The site on this alpha/beta hydrolase from Mycobacteriales poses a mixed chemical problem: a nanobody must accommodate a bulky tryptophan and several acidic side chains on one largely helical surface.

Target: MYLAEFVAPGPLTDDIADELSWKTAEFTSRIVLIVHGRRVGAQCLSLCWKELKIRRGTAVAVTTDRGFHPPDLEDRRALKEFTELFQTLTARR

Starting nanobody: EVQLVESGGGLVQTGDSLRLSCAASGSDAWLYSLAWFRQAPGKQRELVARVTSTGAAYYADFAKVRFTISRDTAKQTVYLQMSSLRPEDTAVYYCAVLVGFEFYWGQGTQVTVSS

Backbone model:
């Protein structure tokens, strides 16, 4: 299992949440978002993002595991690409 | 359960245009957001374009100029219009939908672009 922690540059929107949910579809890895002590499958963001109350300064953690294209390397790639996209999209105003 | 069927693939030449179709069946209001992905041999599956339930479209950088995604809600069909095709566009193209928190995938349609 791999872990990244960061501070959200800004809030989610419907469009950002939808894009992040679809980003998970590029990987076989299980991608989990941890915010305010809650654990949420990242693919669920399009449905649940409002309830997570993410804004600039919110602590965010992401974990990846169970990737098999190939094992371990995919989980590291998924972690990197998902967290970079999250930060890029939420840094836009 | 949702079923997706892609069609419209084939062998074409560099510079040609091609229109892919994805018919959705066994679904209702849950088909809010749909996308096209592609996977070339030996490469990771990558997003080509996605379209929201309201018709807003988003594209990967390589697709922004040459490809157009659209949807016909009445027919539960999503399209990918591809123009100025290049050999690097050769791939199996997959339609996908996110219903709730699950992705549903079609079987794919092969696009082959010869030089």
């Amino acid at each position: 299992m791999y872990l990244a922690e960061f501070v959200a540059p800004g809030p989610l929107t419907d469009d950002i949440a939808d894009e992040l949910s679809w980003k998970t579809a590029e990987f076989t890895s299980r991608i989990v978002l941890i915010v305010h002590g809650r654990r949420v499958g990242a693919q669920c963001l399009s449905l649940c993002w409002k309830e997570l109350k993410i804004r600039r300064g919110t602590a965010v953690a992401v974990t990846t595991d169970r990737g098999f294209h190939p094992p371990d390397l995919e989980d590291r790639r998924a972690l990197k690409e998902f967290t970079e996209l999250f930060q890029t999209l939420t840094a836009r105003r | 359960e949702v079923q997706l069927v892609e069609s419209g693939g084939g062998l074409v030449q560099t510079g040609d245009s091609l229109r892919l179709s994805c018919a959705a069946s066994g679904s209702d209001a849950w088909l809010y957001s749909l996308a096209w992905f592609r996977q070339a041999p030996g490469k990771q599956r990558e997003l080509v374009a996605r379209v929201t339930s309201t018709g807003a479209a988003y594209y990967a950088d390589f697709a922004k100029v040459r490809f157009t995604i659209s949807r016909d809600t009445a027919k539960q069909t999503v399209y990918l219009q591809m123009s100025s095709l290049r050999p690097e566009d050769t791939a199996v193209y997959y339609c996908a939908v996110l219903v709730g928190f699950e992705f549903y995938w079609g079987q794919g349609t092969q696009v082959t672009v010869s030089s």

Both chains are numbered sequentially, without an antibody scheme. Nothing here is measured in a laboratory; every structure and outcome is computed. Each mutant is compared with the parent sequence, meaning the best design so far. Substituted residues belong to the binder, and the residues they contact belong to the target.

## Positions 50, 58 and 96

R50L, Y58W and A96D come together. Arg50 in CDR2 forms salt bridges with Asp18 and Glu19 and lies against Trp22, Tyr58 hydrogen-bonds to Asp15, and Ala96 in CDR3 touches Trp22. Predicted affinity decreases sharply, and no reliable pose emerges. Removing a positive charge and adding a negative one plausibly suits this acidic helix poorly.

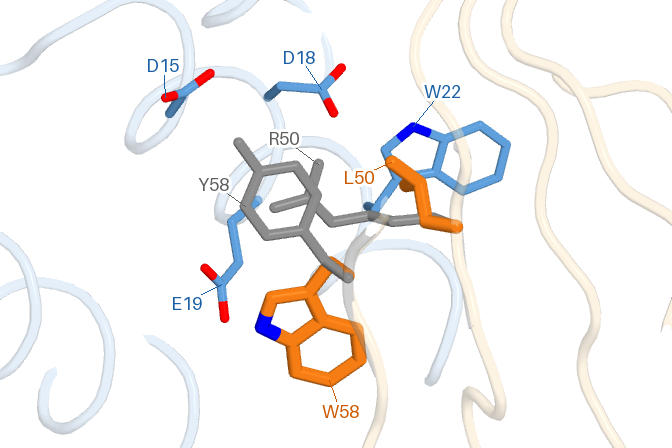
R50L and Y58W on the parent's pose near target Asp15, Asp18, Glu19 and Trp22, with old side chains gray, new ones orange and target residues blue. Each close-up shows one of several predicted models, with close polar atoms joined by dashes; the text counts only contacts that most of the models share.

## Position 103

F103H replaces a CDR3 phenylalanine that rests on Trp22, Ala25 and Gln43. The mutant scores far below the parent sequence. Histidine keeps the first two contacts and hydrogen-bonds to the Ser21 backbone, but loses Gln43. A smaller, polar ring probably covers this patch less well.

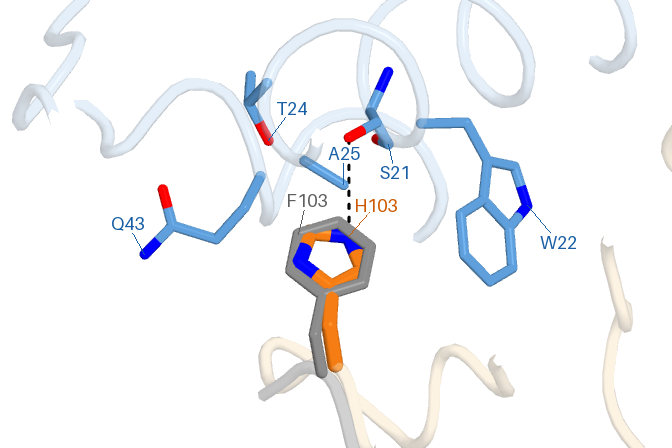
F103H beside target Ser21, Trp22, Ala25 and Gln43.

## Positions 33, 58 and 103

S33Q alters a CDR1 serine hydrogen-bonded to Asp18 and Trp22, Y58L removes the hydroxyl that reaches Asp15, and F103M replaces the ring on Trp22 and Ala25. The combination is computed to be strongly unfavorable. With no dependable pose, the loss cannot be assigned to one substitution.

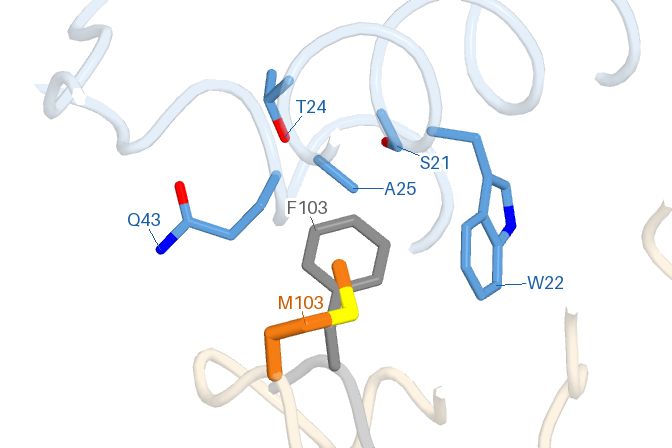
F103M near target Trp22, Ala25 and Gln43.

## Position 35

A35G removes a CDR1 methyl group that touches Trp22. Predicted affinity increases, and Gly35 enters the parent sequence. Glycine hardly contacts Trp22 and binder Ser33 loses both hydrogen bonds, but binder Phe37 and the binder's Leu47 backbone now reach target Glu26, while binder Phe103 gains Ser21. The extra room may let the helix settle more closely.

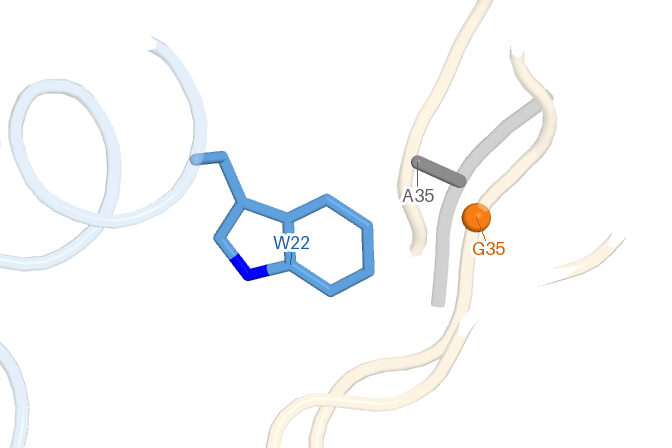
A35G beside target Trp22.

## Positions 35 and 100

G35L and G100M enlarge two glycines, one grazing Trp22 and the other, in CDR3, grazing Gln43 and target Leu47. This mutant is predicted to bind much worse and cannot be placed reliably. Crowding or lost backbone freedom could be responsible.

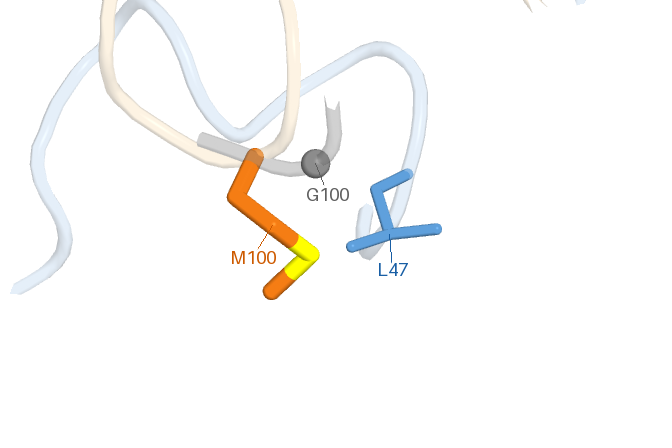
G100M on the parent's pose near target Leu47.

## Position 50

R50Q neutralizes the arginine that now pairs with Asp18 and lies along Glu19 and Trp22. Predicted affinity falls steeply. Glutamine still touches Trp22 and hydrogen-bonds to Asp18, as binder Ser33 does again, but binder Phe103 loses Ser21. Neutral hydrogen bonds seem a poor replacement for a long cation beside these acids.

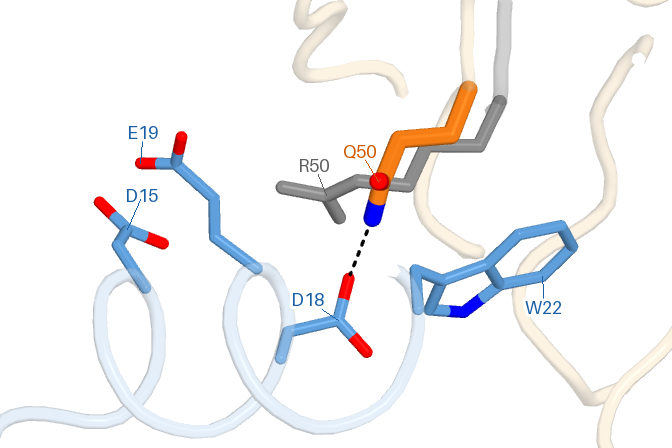
R50Q near target Asp18, Glu19 and Trp22.

## Positions 34, 58 and 103

L34I changes a CDR1 residue that only brushes Trp22, Y58R replaces the hydrogen-bond partner of Asp15, and F103L removes the ring covering Ser21, Trp22 and Ala25. The mutant scores far below the parent sequence, with no trustworthy pose. Losing the ring is one possible cause among three.

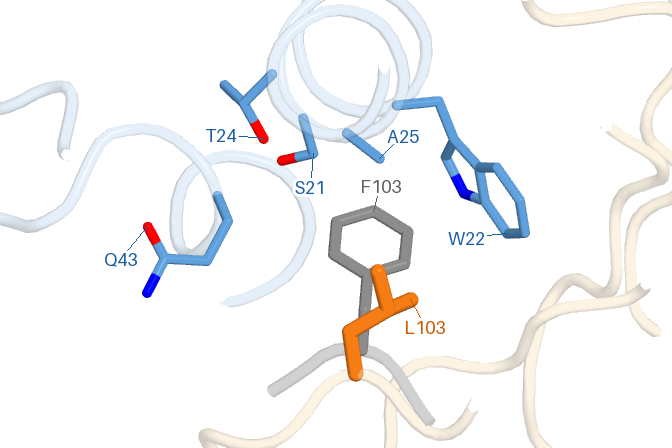
F103L on the parent's pose near target Ser21, Trp22 and Ala25.

## Positions 34, 35 and 50

L34D and G35P alter two residues in marginal contact with Trp22, while R50N removes the salt bridge to Asp18. Together they are computed to be highly unfavorable, and the pose is uncertain. Besides the lost charge, aspartate and proline may disturb the nanobody's fold here.

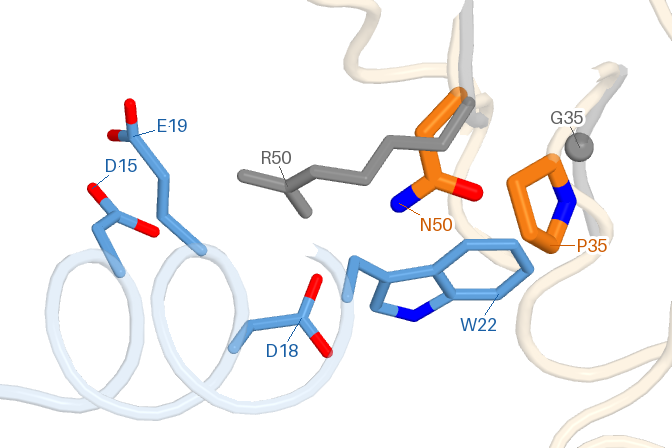
R50N and G35P on the parent's pose near target Asp18, Glu19 and Trp22.

## Position 98

L98G strips away a CDR3 side chain that leans on Trp22. Predicted affinity drops substantially. Glycine scarcely reaches the tryptophan, which suggests that this position needs bulk to cover it.

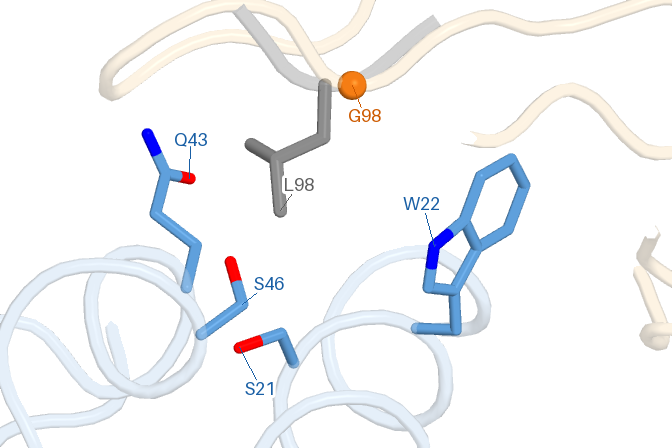
L98G near target Ser21, Trp22, Gln43 and Ser46.

## Positions 33 and 98

S33P and L98Y replace two residues that now both lie against Trp22. The mutant is predicted to bind better and becomes the parent sequence. Proline makes little contact, whereas tyrosine spans Trp22, Gln43, Ser46 and target Leu47 and hydrogen-bonds to the Gln43 backbone. Bridging two helices may outweigh binder Arg50's loss of its Asp18 salt bridge and Glu19 contact, though this mutant cannot separate the two substitutions.

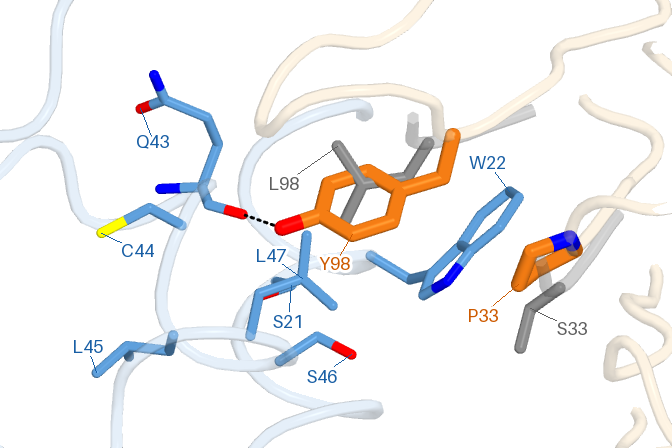
L98Y and S33P near target Trp22, Gln43, Ser46 and Leu47.

## Position 98 with Pro33

Y98L restores leucine in place of the tyrosine that reaches from Trp22 to the Gln43 helix. Predicted affinity decreases. Leucine touches only Trp22, and binder Phe101 loses target Leu47. This isolates a contribution from tyrosine, probably through its reach and hydrogen bond.

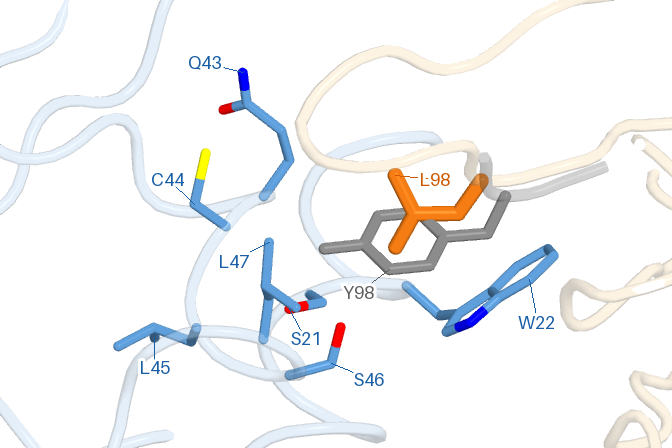
Y98L near target Trp22, Gln43, Ser46 and Leu47.

## Positions 30, 34 and 101

W30G removes a CDR1 tryptophan with no stable target contact, and L34M changes a residue at the edge of Trp22. F101A shortens a CDR3 residue that touches Cys44 and target Leu47 and whose backbone hydrogen-bonds to Gln43. The mutant scores above the parent sequence, and all three substitutions carry forward. Ala101 keeps only Cys44, while binder Gln44 trades hydrogen bonds with Glu26 and Glu74 for ones with Arg77 and Glu81. These contacts do not clearly explain the gain.

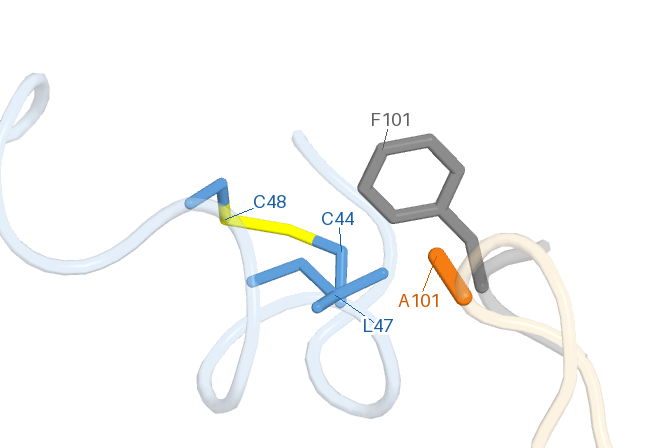
F101A near target Cys44, Leu47 and Cys48.

## Positions 96, 100 and 102

A96H and G100I enlarge CDR3 residues that skim Trp22 and target Leu47, respectively, and E102Y replaces a glutamate hydrogen-bonded to Gln43. The set is computed to be very unfavorable and yields no credible pose. Three larger side chains may overcrowd the loop.

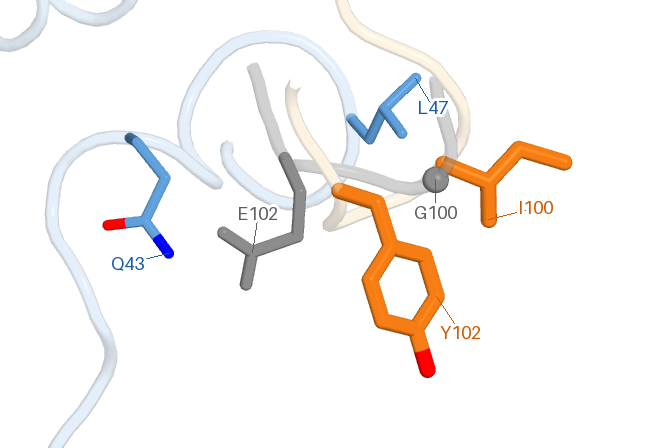
E102Y and G100I on the parent's pose near target Gln43 and Leu47.

## Position 33

P33L replaces a proline that now sits against Trp22. Predicted affinity decreases greatly, leaving no reliable pose. Since both serine and proline are accommodated, leucine may be too bulky beside the tryptophan.

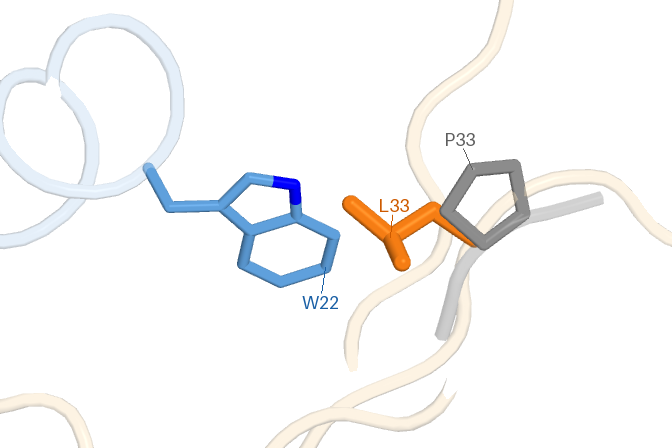
P33L on the parent's pose beside target Trp22.

## Positions 35, 98 and 103

G35E puts an acid where glycine barely meets Trp22. Y98L and F103L remove two rings that each contact Trp22 and Gln43. The mutant is predicted to bind far worse, and its placement is unresolved. Y98L is already unfavorable alone, and the other substitutions probably further disrupt the tryptophan's surroundings.

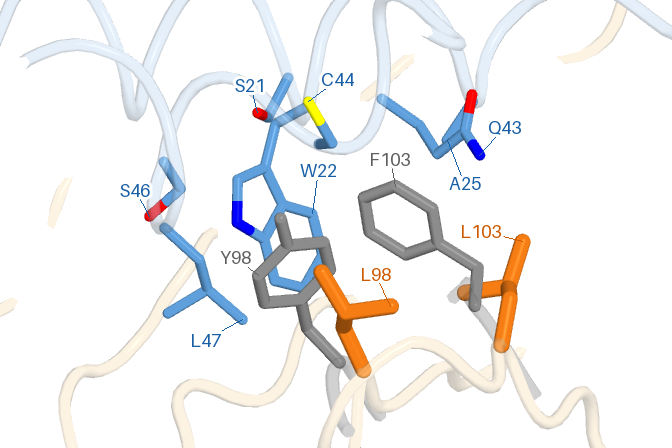
Y98L and F103L on the parent's pose near target Trp22, Ala25, Gln43 and Ser46.

## Positions 33 and 103

P33V changes the proline against Trp22, and F103H changes the ring over Ser21, Trp22, Ala25 and Gln43. The pair scores well below the parent sequence, without a dependable pose. Histidine's earlier result could account for this, so valine's effect remains unknown.

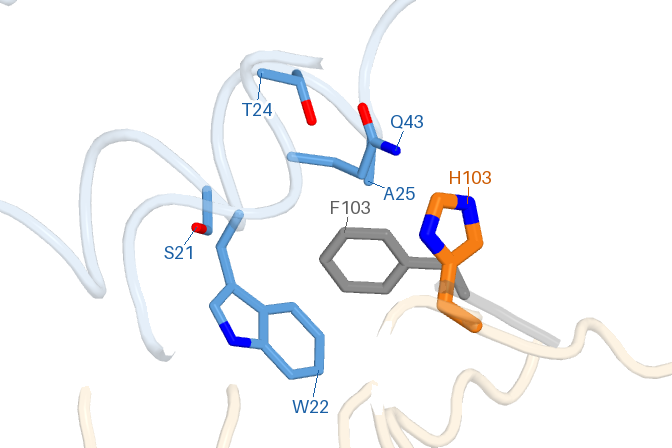
F103H on the parent's pose near target Ser21, Trp22, Ala25 and Gln43.

## Positions 34, 56 and 98

M34A trims a residue that grazes Trp22, A56R changes a CDR2 residue with no lasting contact, and Y98E replaces the tyrosine linking Trp22 to Gln43, Ser46 and target Leu47. Predicted affinity falls by a wide margin. Arg56 gains a salt bridge with Asp15, and Glu98 hydrogen-bonds to Trp22 and Ser46 but sits close to Asp18. Charge repulsion and the missing ring likely outweigh the new bonds.

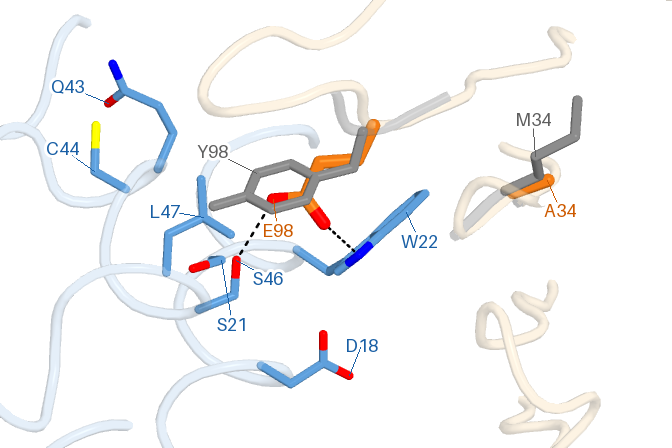
Y98E and M34A near target Asp18, Trp22, Gln43 and Ser46.

## Positions 33, 58 and 103 with Tyr98

P33R replaces the proline on Trp22, Y58F alters a tyrosine now barely reaching Asp15, and F103I replaces the ring spanning Ser21, Trp22, Ala25 and Gln43. The mutant is predicted to bind worse. Arg33 hydrogen-bonds to Ser46, and both it and binder Arg50 form salt bridges with Asp18. However, Ile103 touches only Trp22, and binder Tyr98 loses Ser46 and its Gln43 hydrogen bond. Added charge pairing apparently does not repay those losses.

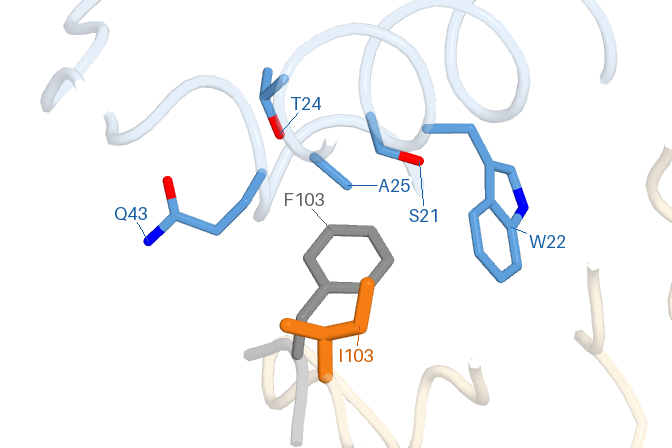
F103I near target Ser21, Trp22, Ala25 and Gln43.

## What the predictions favor

The best design carries W30G, S33P, L34M, A35G, L98Y and F101A. It scores far above the starting nanobody, and its modelled interface is confident.

Final nanobody: EVQLVESGGGLVQTGDSLRLSCAASGSDAGLYPMGWFRQAPGKQRELVARVTSTGAAYYADFAKVRFTISRDTAKQTVYLQMSSLRPEDTAVYYCAVYVGAEFYWGQGTQVTVSS

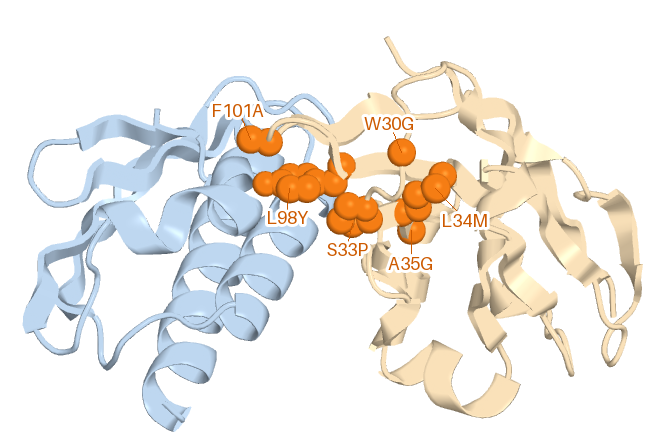
The final complex, with the target pale blue, the binder pale orange and side chains that differ from the start as orange spheres.

The predictions favor enclosing target Trp22 with binder Pro33, Phe37, Arg50, Tyr98 and Phe103. Position 98 does best with tyrosine, which reaches the Gln43 helix and hydrogen-bonds to its backbone. Position 103 favors a nonpolar aromatic ring across target Ser21, Trp22, Ala25 and Gln43. Position 50 favors arginine beside the acids, even though the final model shows no salt bridge there. Position 35 does best as glycine, and position 33 appears to need a compact residue.

Binder framework residues Phe37, Gln44, Arg45, Leu47 and Trp105 add contacts with target Ala25 through Phe27, Arg77 and Glu81, but no substitution tests them.

The predictions argue against shrinking position 98, replacing Phe103 or neutralizing Arg50. Less directly, they discourage bulk at binder positions 35, 96 and 100, and acidic side chains near target Asp18. Extra salt bridges do not rescue either mutant that gains them while giving up an aromatic ring on Trp22.